A tyrosine on an exposed strand, within reach of both antibody chains, marked this site on a bacterial HicB family antitoxin from a type II toxin-antitoxin system. Around it lay an acidic loop and a glutamate-rich helical face. The binder was an antibody Fv, numbered sequentially along each chain.

Target: MPRSTHFPVLIEQDKDGVYIVSCPMFQGCHSYGYTLEEAMENIREAIQACRDEMADISEASTKFIGLRDLELSL

Starting design: VH: EVQLVESGPGLVKPSETLSLTCTVSRFSLSGVILTWIRQPPGKGLEWIGGIIGSEYTRYSSWAKSRVTISVDTSKNQFSLKLSSVTAADTAVYYCARTGSRSDDPRDWFVLWGQGTLVTVSS VL: DIQMTQSPSSLSASVGDRVTITCQSIKSIGKNTVGWYQQKPGKAPKLLIYEASSLQSGVPSRFSGSGSGTDFTLTISSLQPEDFATYYCAGLNKALYMTTFGQGTKVEIK

Computed backbone of the complex, before any changes:
């Protein structure tokens, strides 16, 4: 079993249906795709690139707990 | 026909910030990568960076520390700011856009502005 | 970052000649990540070929692209007067949507 490290991925979709995916564990870690499968494949590669850049430096010690959808009135 | 038009000062003093705006007509800013590319006089094309989803930016290695690309959807514009300029930043600056979902090919620069020369000089 | 090296840096040719320009990446890259642009003096670049061999709409069929791995080519089968320009290959990292241009090849009429 490879060492299990979890990376949260935020999935968004713009008005034209393009998927925009990001990993909040790294600054500037995002990608996109024209299908969700393509976007997830691309963010996996982007996450790996971000991990490689940070091999010598630990920038974050926070633990991802989750996302919440809050509704606010005007 | 969709158009992109670069605008901004043609002359910038050393150490100051180069600031350009690309005004977009006849298309949505979503679904595409909005991009800045420059070309020093007599030299080749140099990719600076791009933005997708109004807030997700990617920059070339040399640009990361000095460049900000942003979008103003209310004005149908996106911008380039390049800080701490030197004579080496003298170039023609192009804005460009990748293909949309309705325009193939995607991922490739199918629309370009006419370019604007920015000279860095005392 | 992808690195792309073009050759030759310039060439002279006659109308009707077959012209071949090459572009080489340091690492093997997918053909869906290579494109070619044409730039005439004083004008913005124009996309000619995408994904190594696909012809952009409105581009004459005398332009073609080929290649795989590290070596890619742009061919003009019969050079026309309007083809005098500088040609750039481009490598695309799709996951990072980063583009790298080759240094360009200037095509001049003899």

All structures and binding changes here were computed by prediction, and none was measured.

## Trial 1: heavy G99I, light N93D

Heavy G99 in CDR-H3 grazed target Y34, and light N93 in CDR-L3 grazed target E45. With both swaps, the binder was expected to bind less tightly than the start. Isoleucine added no real contact, while aspartate put a negative charge beside E45. Repulsion was a plausible cause, though neither swap was tested alone.

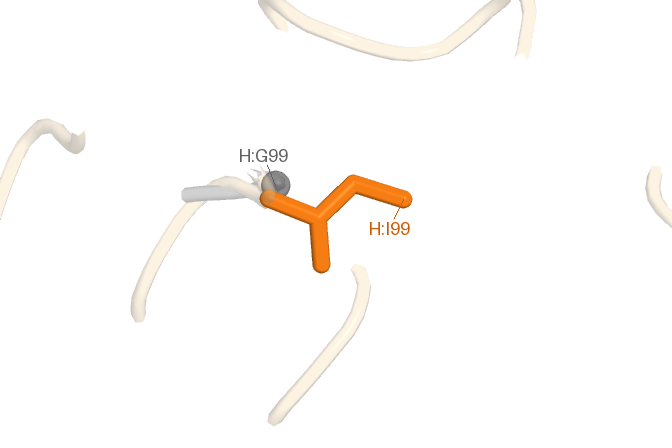
Heavy G99I, with no target residue near enough to draw; close-ups show old side chains gray, new ones orange and target residues blue. Only one of the repeated predictions is pictured each time, with dashes for its possible hydrogen bonds; a bond that most other predictions lack is treated as absent in the text.

## Trial 2: heavy Y56V, light N93L

Heavy Y56 in CDR-H2 hydrogen-bonded to target E12 and lay against I20 and H30; light N93 only brushed target E45. This variant was predicted to bind far more weakly than the start. No reliable complex emerged. Valine lacks tyrosine's reach and hydroxyl, which may have mattered.

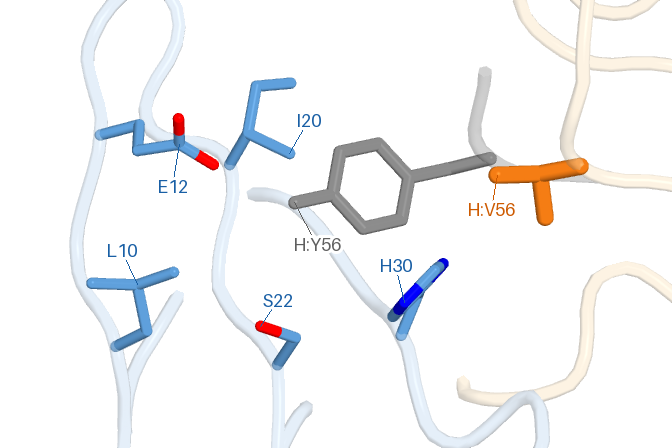
Heavy Y56V with target E12, I20 and H30.

## Trial 3: light N93L, light Y97F

Light N93 sat at the fringe of target E45, while light Y97 in CDR-L3 rested on target H30 and hydrogen-bonded to it. Predicted affinity came out about even, and the start was retained. Phenylalanine lost that bond but touched both H30 and target Y32, the central tyrosine, perhaps compensating. Leucine's acceptance here cast suspicion on heavy Y56V in trial 2.

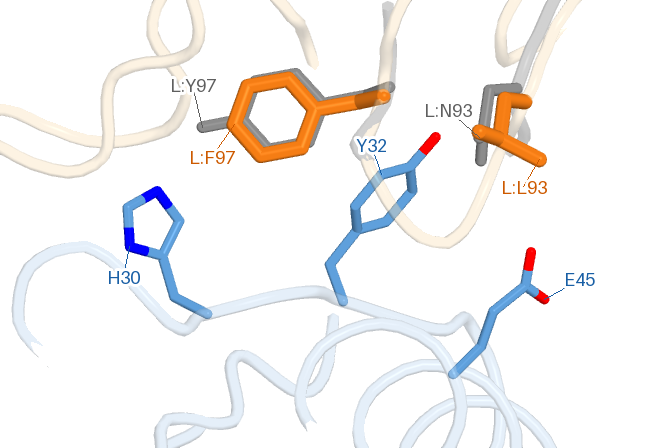
Light Y97F and N93L with target H30, Y32 and E45.

## Trial 4: heavy R58S

Heavy R58 in CDR-H2 hydrogen-bonded to the backbone of target G28 and H30. With serine there, the binder was predicted to hold the target far more loosely. Its placement became uncertain, probably because serine was too short to reach that backbone.

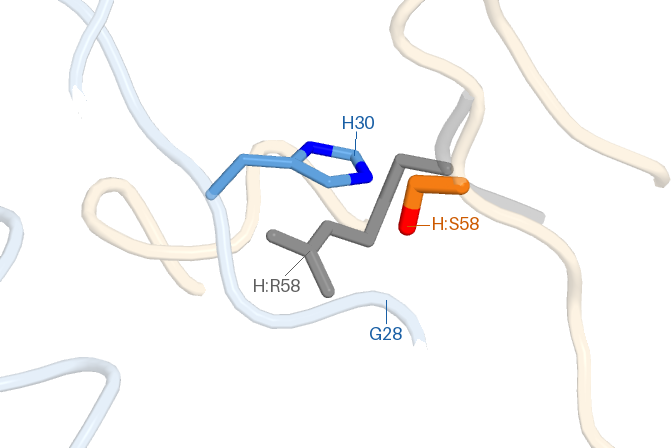
Heavy R58S with target G28 and H30.

## Trial 5: heavy R101K

Heavy R101 in CDR-H3 hydrogen-bonded to the backbone of target D16. With R101K, the binder was expected to bind more tightly, and this became the best design so far. Lysine kept the positive charge but scarcely reached D16, while heavy D107 gained contact with target Y34. The loop may have settled better, though the contacts offered no clear explanation.

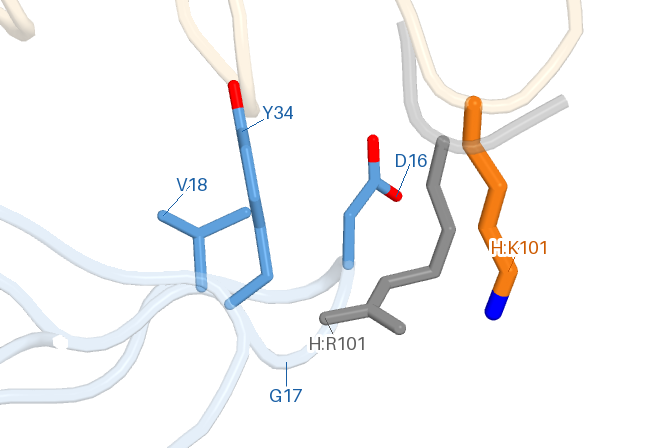
Heavy R101K with target D16, V18 and Y34.

## Trial 6: heavy I52V, heavy R106K

Heavy I52 in CDR-H2 leaned on target Y32, and heavy R106 in CDR-H3 on target Y34. As modelled, the variant bound much more weakly than the best design so far. Both smaller residues kept their partners, but hydrogen bonds around the acidic loop shifted and heavy D107 lost its hold on Y34. These conservative swaps may have unsettled their neighbours.

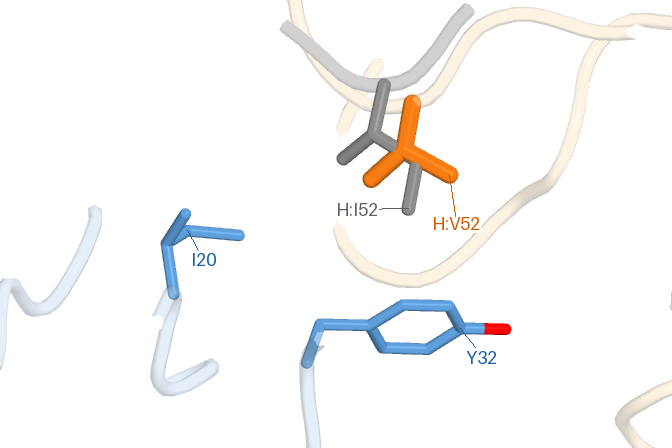
Heavy I52V with target I20 and Y32.

## Trial 7: heavy G31D, heavy Y56F

The backbone of heavy G31 in CDR-H1 hydrogen-bonded to target D14, as the side chain of heavy Y56 did to target E12. Predicted affinity came out far behind, with no dependable binding arrangement. Phenylalanine removed the hydroxyl and aspartate brought acid toward an acidic loop; either could have been responsible.

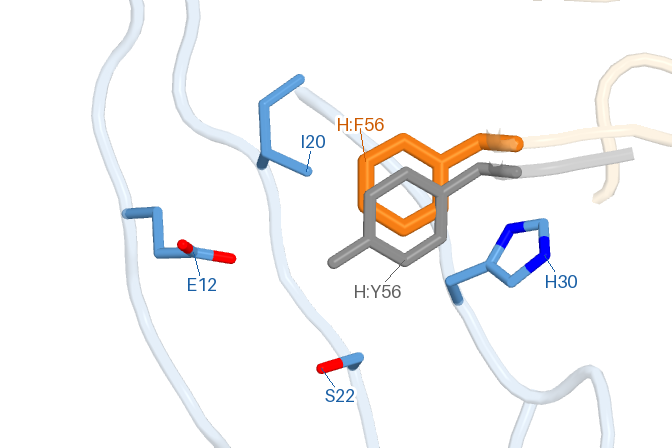
Heavy Y56F with target E12, I20 and H30.

## Trial 8: heavy I52L, heavy R58W

Heavy I52 touched target Y32, and heavy R58 held the backbone of target G28 and H30. This pair was predicted to bind more tightly and joined R101K in the best design so far. Leucine reached target I20 as well as Y32. Tryptophan kept a bond to the H30 backbone and covered H30 and Y32. Light Y97 left H30, but light N93 gained a hydrogen bond to target E45. Fuller packing across the strands probably helped, though the credit could not be divided.

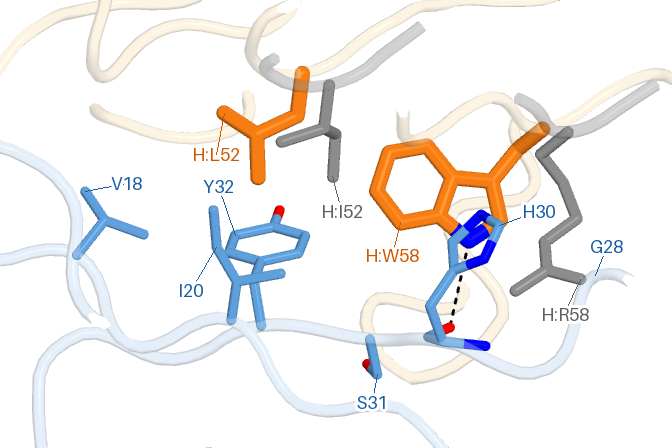
Heavy R58W and I52L with target I20, G28, H30 and Y32.

## Trial 9: heavy R106W, light A95H

Heavy R106 lay on target Y34. Light A95 in CDR-L3 nestled against target N42 and E45, its backbone bonded to S31. With these swaps, the binder was expected to bind far less tightly. It could not be placed reliably; histidine may have crowded alanine's niche, or tryptophan disturbed CDR-H3.

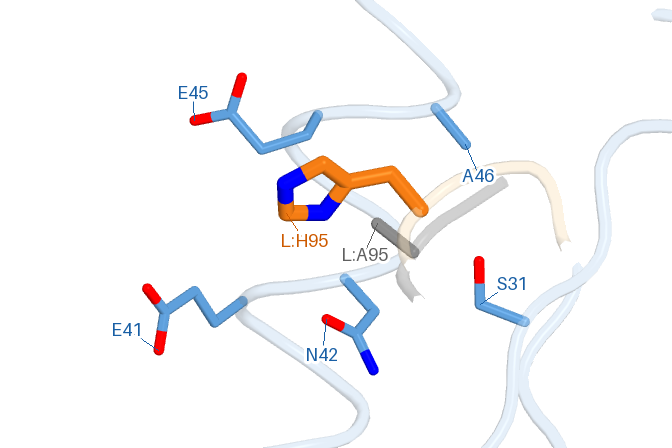
Light A95H with target S31, N42 and E45.

## Trial 10: heavy Y56W, light K94Q

Heavy Y56 spanned target E12, I20 and H30. Light K94 in CDR-L3 lay along target Y32 and Y34 and formed a salt bridge with E38. The variant was predicted to show much weaker binding. No trustworthy complex formed, plausibly because glutamine gave up the charge and tryptophan could not reproduce tyrosine's geometry.

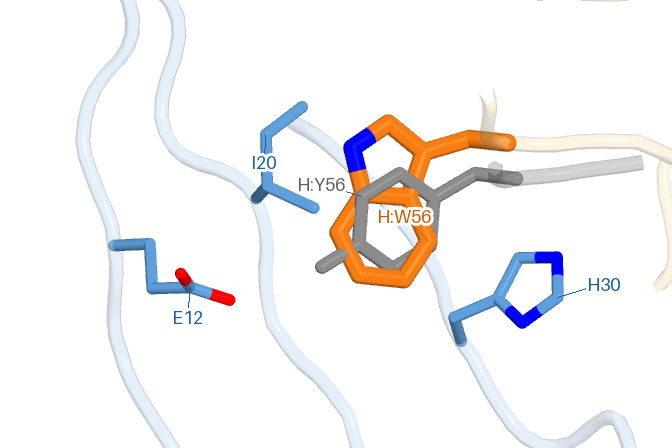
Heavy Y56W with target E12, I20 and H30.

## Trial 11: heavy S30R, heavy W58Y

Heavy S30 in CDR-H1 hydrogen-bonded to target D16, while heavy W58 covered target H30 and Y32. Computed affinity fell far behind, and the binding position was unresolved. Tyrosine may have missed tryptophan's backbone bond to H30, or arginine may have been too large despite its complementary charge.

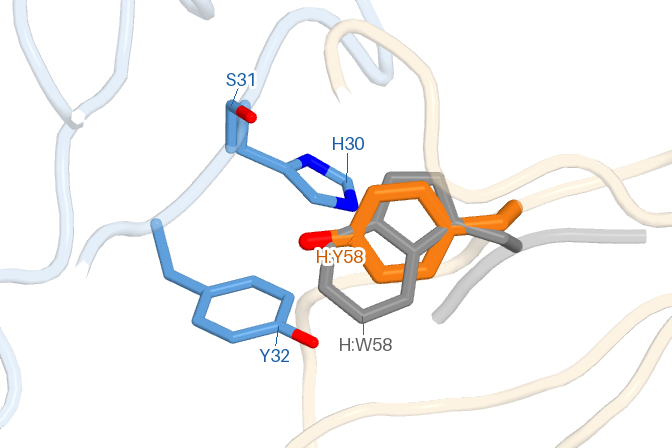
Heavy W58Y with target H30, S31 and Y32.

## Trial 12: heavy D107T, light L96F

Heavy D107 in CDR-H3 touched and hydrogen-bonded to target Y32 and Y34. Light L96 in CDR-L3 rested on target A46 and A49. This pair was predicted to bind far more loosely. Threonine only skimmed Y32, and phenylalanine shifted to target A49 and C50. The heavy K64 salt bridge to target E53 and the light N93 bond to E45 also vanished, suggesting a poorer fit along the helix.

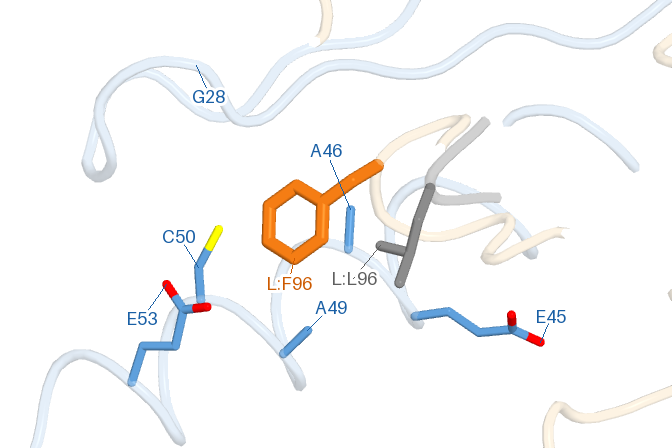
Light L96F with target A46, A49, C50 and E53.

## Trial 13: heavy G31F, heavy I33E

The heavy G31 backbone bonded to target D14 and D16, and heavy I33, also in CDR-H1, pressed on target Y32. With both replaced, the binder was expected to bind much less tightly. No convincing complex appeared. A ring may not have fitted in glycine's place, and glutamate likely suited the hydrophobic contact poorly.

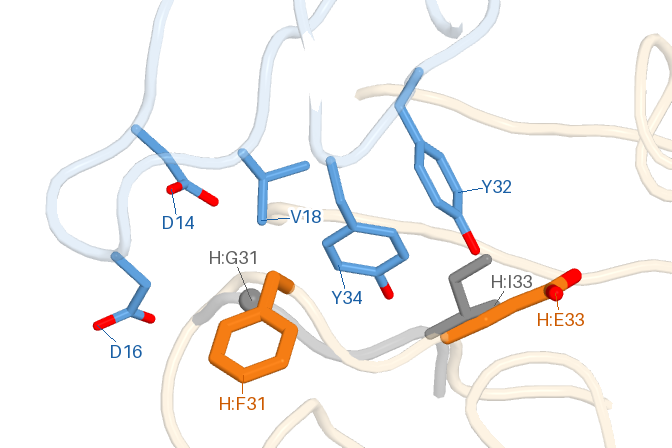
Heavy G31F and I33E with target D14, D16 and Y32.

## Trial 14: heavy L52S, heavy Y56Q

Heavy L52 covered target I20 and Y32, while heavy Y56 touched target I20 and H30 and bonded to E12. Far weaker binding was predicted for this variant. Its orientation was uncertain, probably because the polar replacements stripped hydrophobic cover from I20.

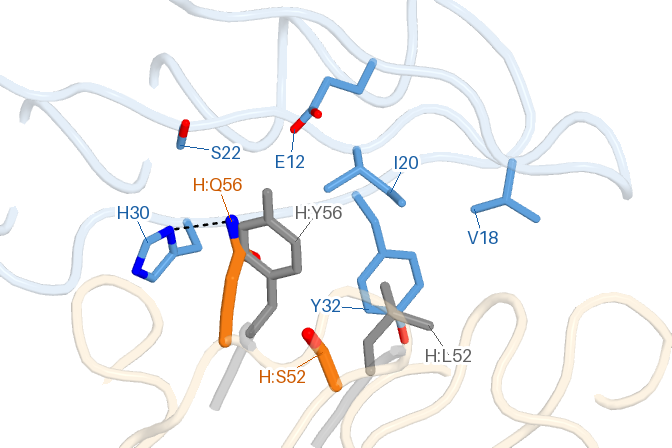
Heavy Y56Q and L52S with target E12, I20, H30 and Y32.

## Trial 15: heavy S102G, light T99L

Neither heavy S102 in CDR-H3 nor light T99 in CDR-L3 consistently touched the target. Predicted affinity came out ahead, and both swaps entered the best design so far. The new residues made no lasting target contact either, so any benefit was presumably indirect, perhaps through loop shape.

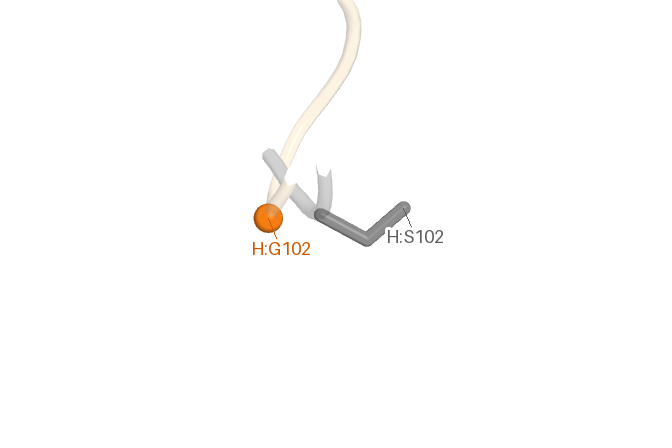
Heavy S102G, with no target residue near enough to draw.

## Trial 16: heavy Y56S, heavy D107E

Heavy Y56 hydrogen-bonded to target E12, and heavy D107 to target Y32 and Y34. This pair was predicted to hold the target much more loosely. Serine lost E12 and hardly met target I20 or H30. Glutamate still touched Y34 but lost the hydrogen bonds and approached target E38, where its extra length probably brought repulsion.

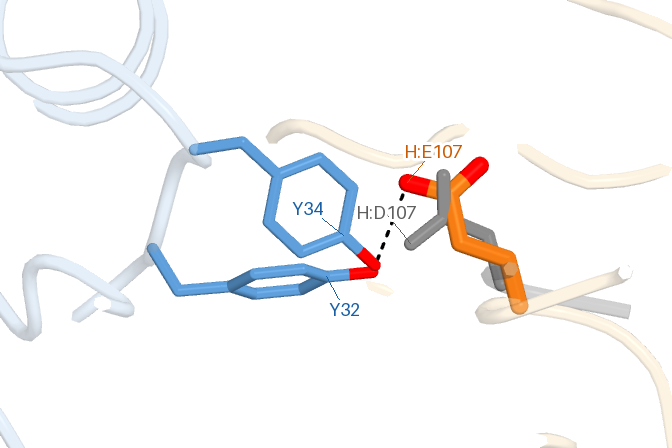
Heavy D107E with target Y32 and Y34.

## Trial 17: heavy L52T, heavy K101R

Heavy L52 sat against target I20 and Y32, and heavy K101 grazed target D16. With these swaps, the binder was expected to bind less tightly. Threonine lost steady contact, while arginine regained its backbone bond to D16. Lost packing probably contributed, as may the reversal of trial 5.

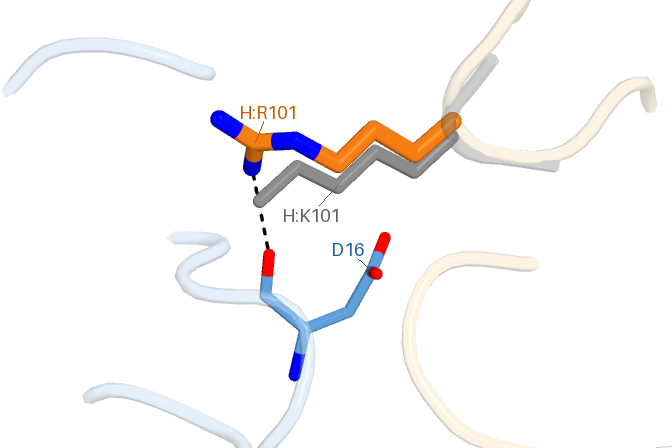
Heavy K101R with target D16.

## The final design and the site

The best design overall came from trial 15 and carried heavy I52L, R58W, R101K and S102G with light T99L. It was predicted to bind far more tightly than the start, with a confidently modelled interface.

Final design: VH: EVQLVESGPGLVKPSETLSLTCTVSRFSLSGVILTWIRQPPGKGLEWIGGILGSEYTWYSSWAKSRVTISVDTSKNQFSLKLSSVTAADTAVYYCARTGSKGDDPRDWFVLWGQGTLVTVSS VL: DIQMTQSPSSLSASVGDRVTITCQSIKSIGKNTVGWYQQKPGKAPKLLIYEASSLQSGVPSRFSGSGSGTDFTLTISSLQPEDFATYYCAGLNKALYMLTFGQGTKVEIK

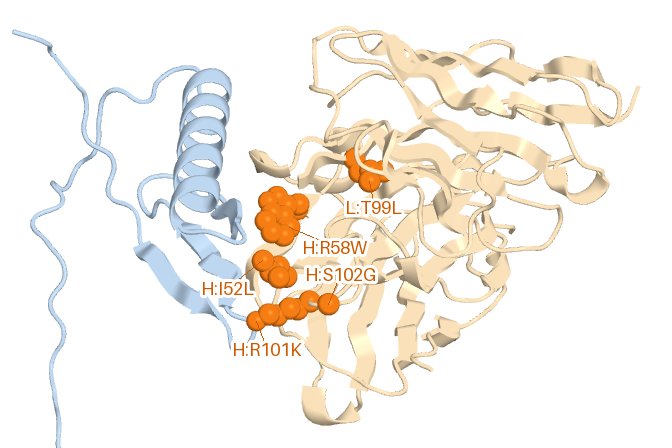
The final complex, target pale blue and binder pale orange, with side chains that differ from the start as orange spheres.

The predictions favored hydrophobic cover over target I20, H30 and Y32, supplied by heavy I33, L52, Y56 and W58. Hydrogen bonds ringed that patch: heavy Y56 to target E12, heavy W58 to the H30 backbone, and the short acid heavy D107 to Y32 and Y34. Toward the helix, they favored a positive charge at light 94 for target E38, alanine at light 95 and leucine at light 96. Near the acidic loop, they kept glycine at heavy 31 and preferred lysine to arginine at heavy 101.

They disfavored small or polar residues at heavy 52, serine at heavy 58, added bulk at snug positions and new acids beside the target's own. Every variant replacing heavy Y56 fell far behind. Since most swaps came in pairs, only the preferences against heavy R58S and for heavy R101K rested on isolated changes.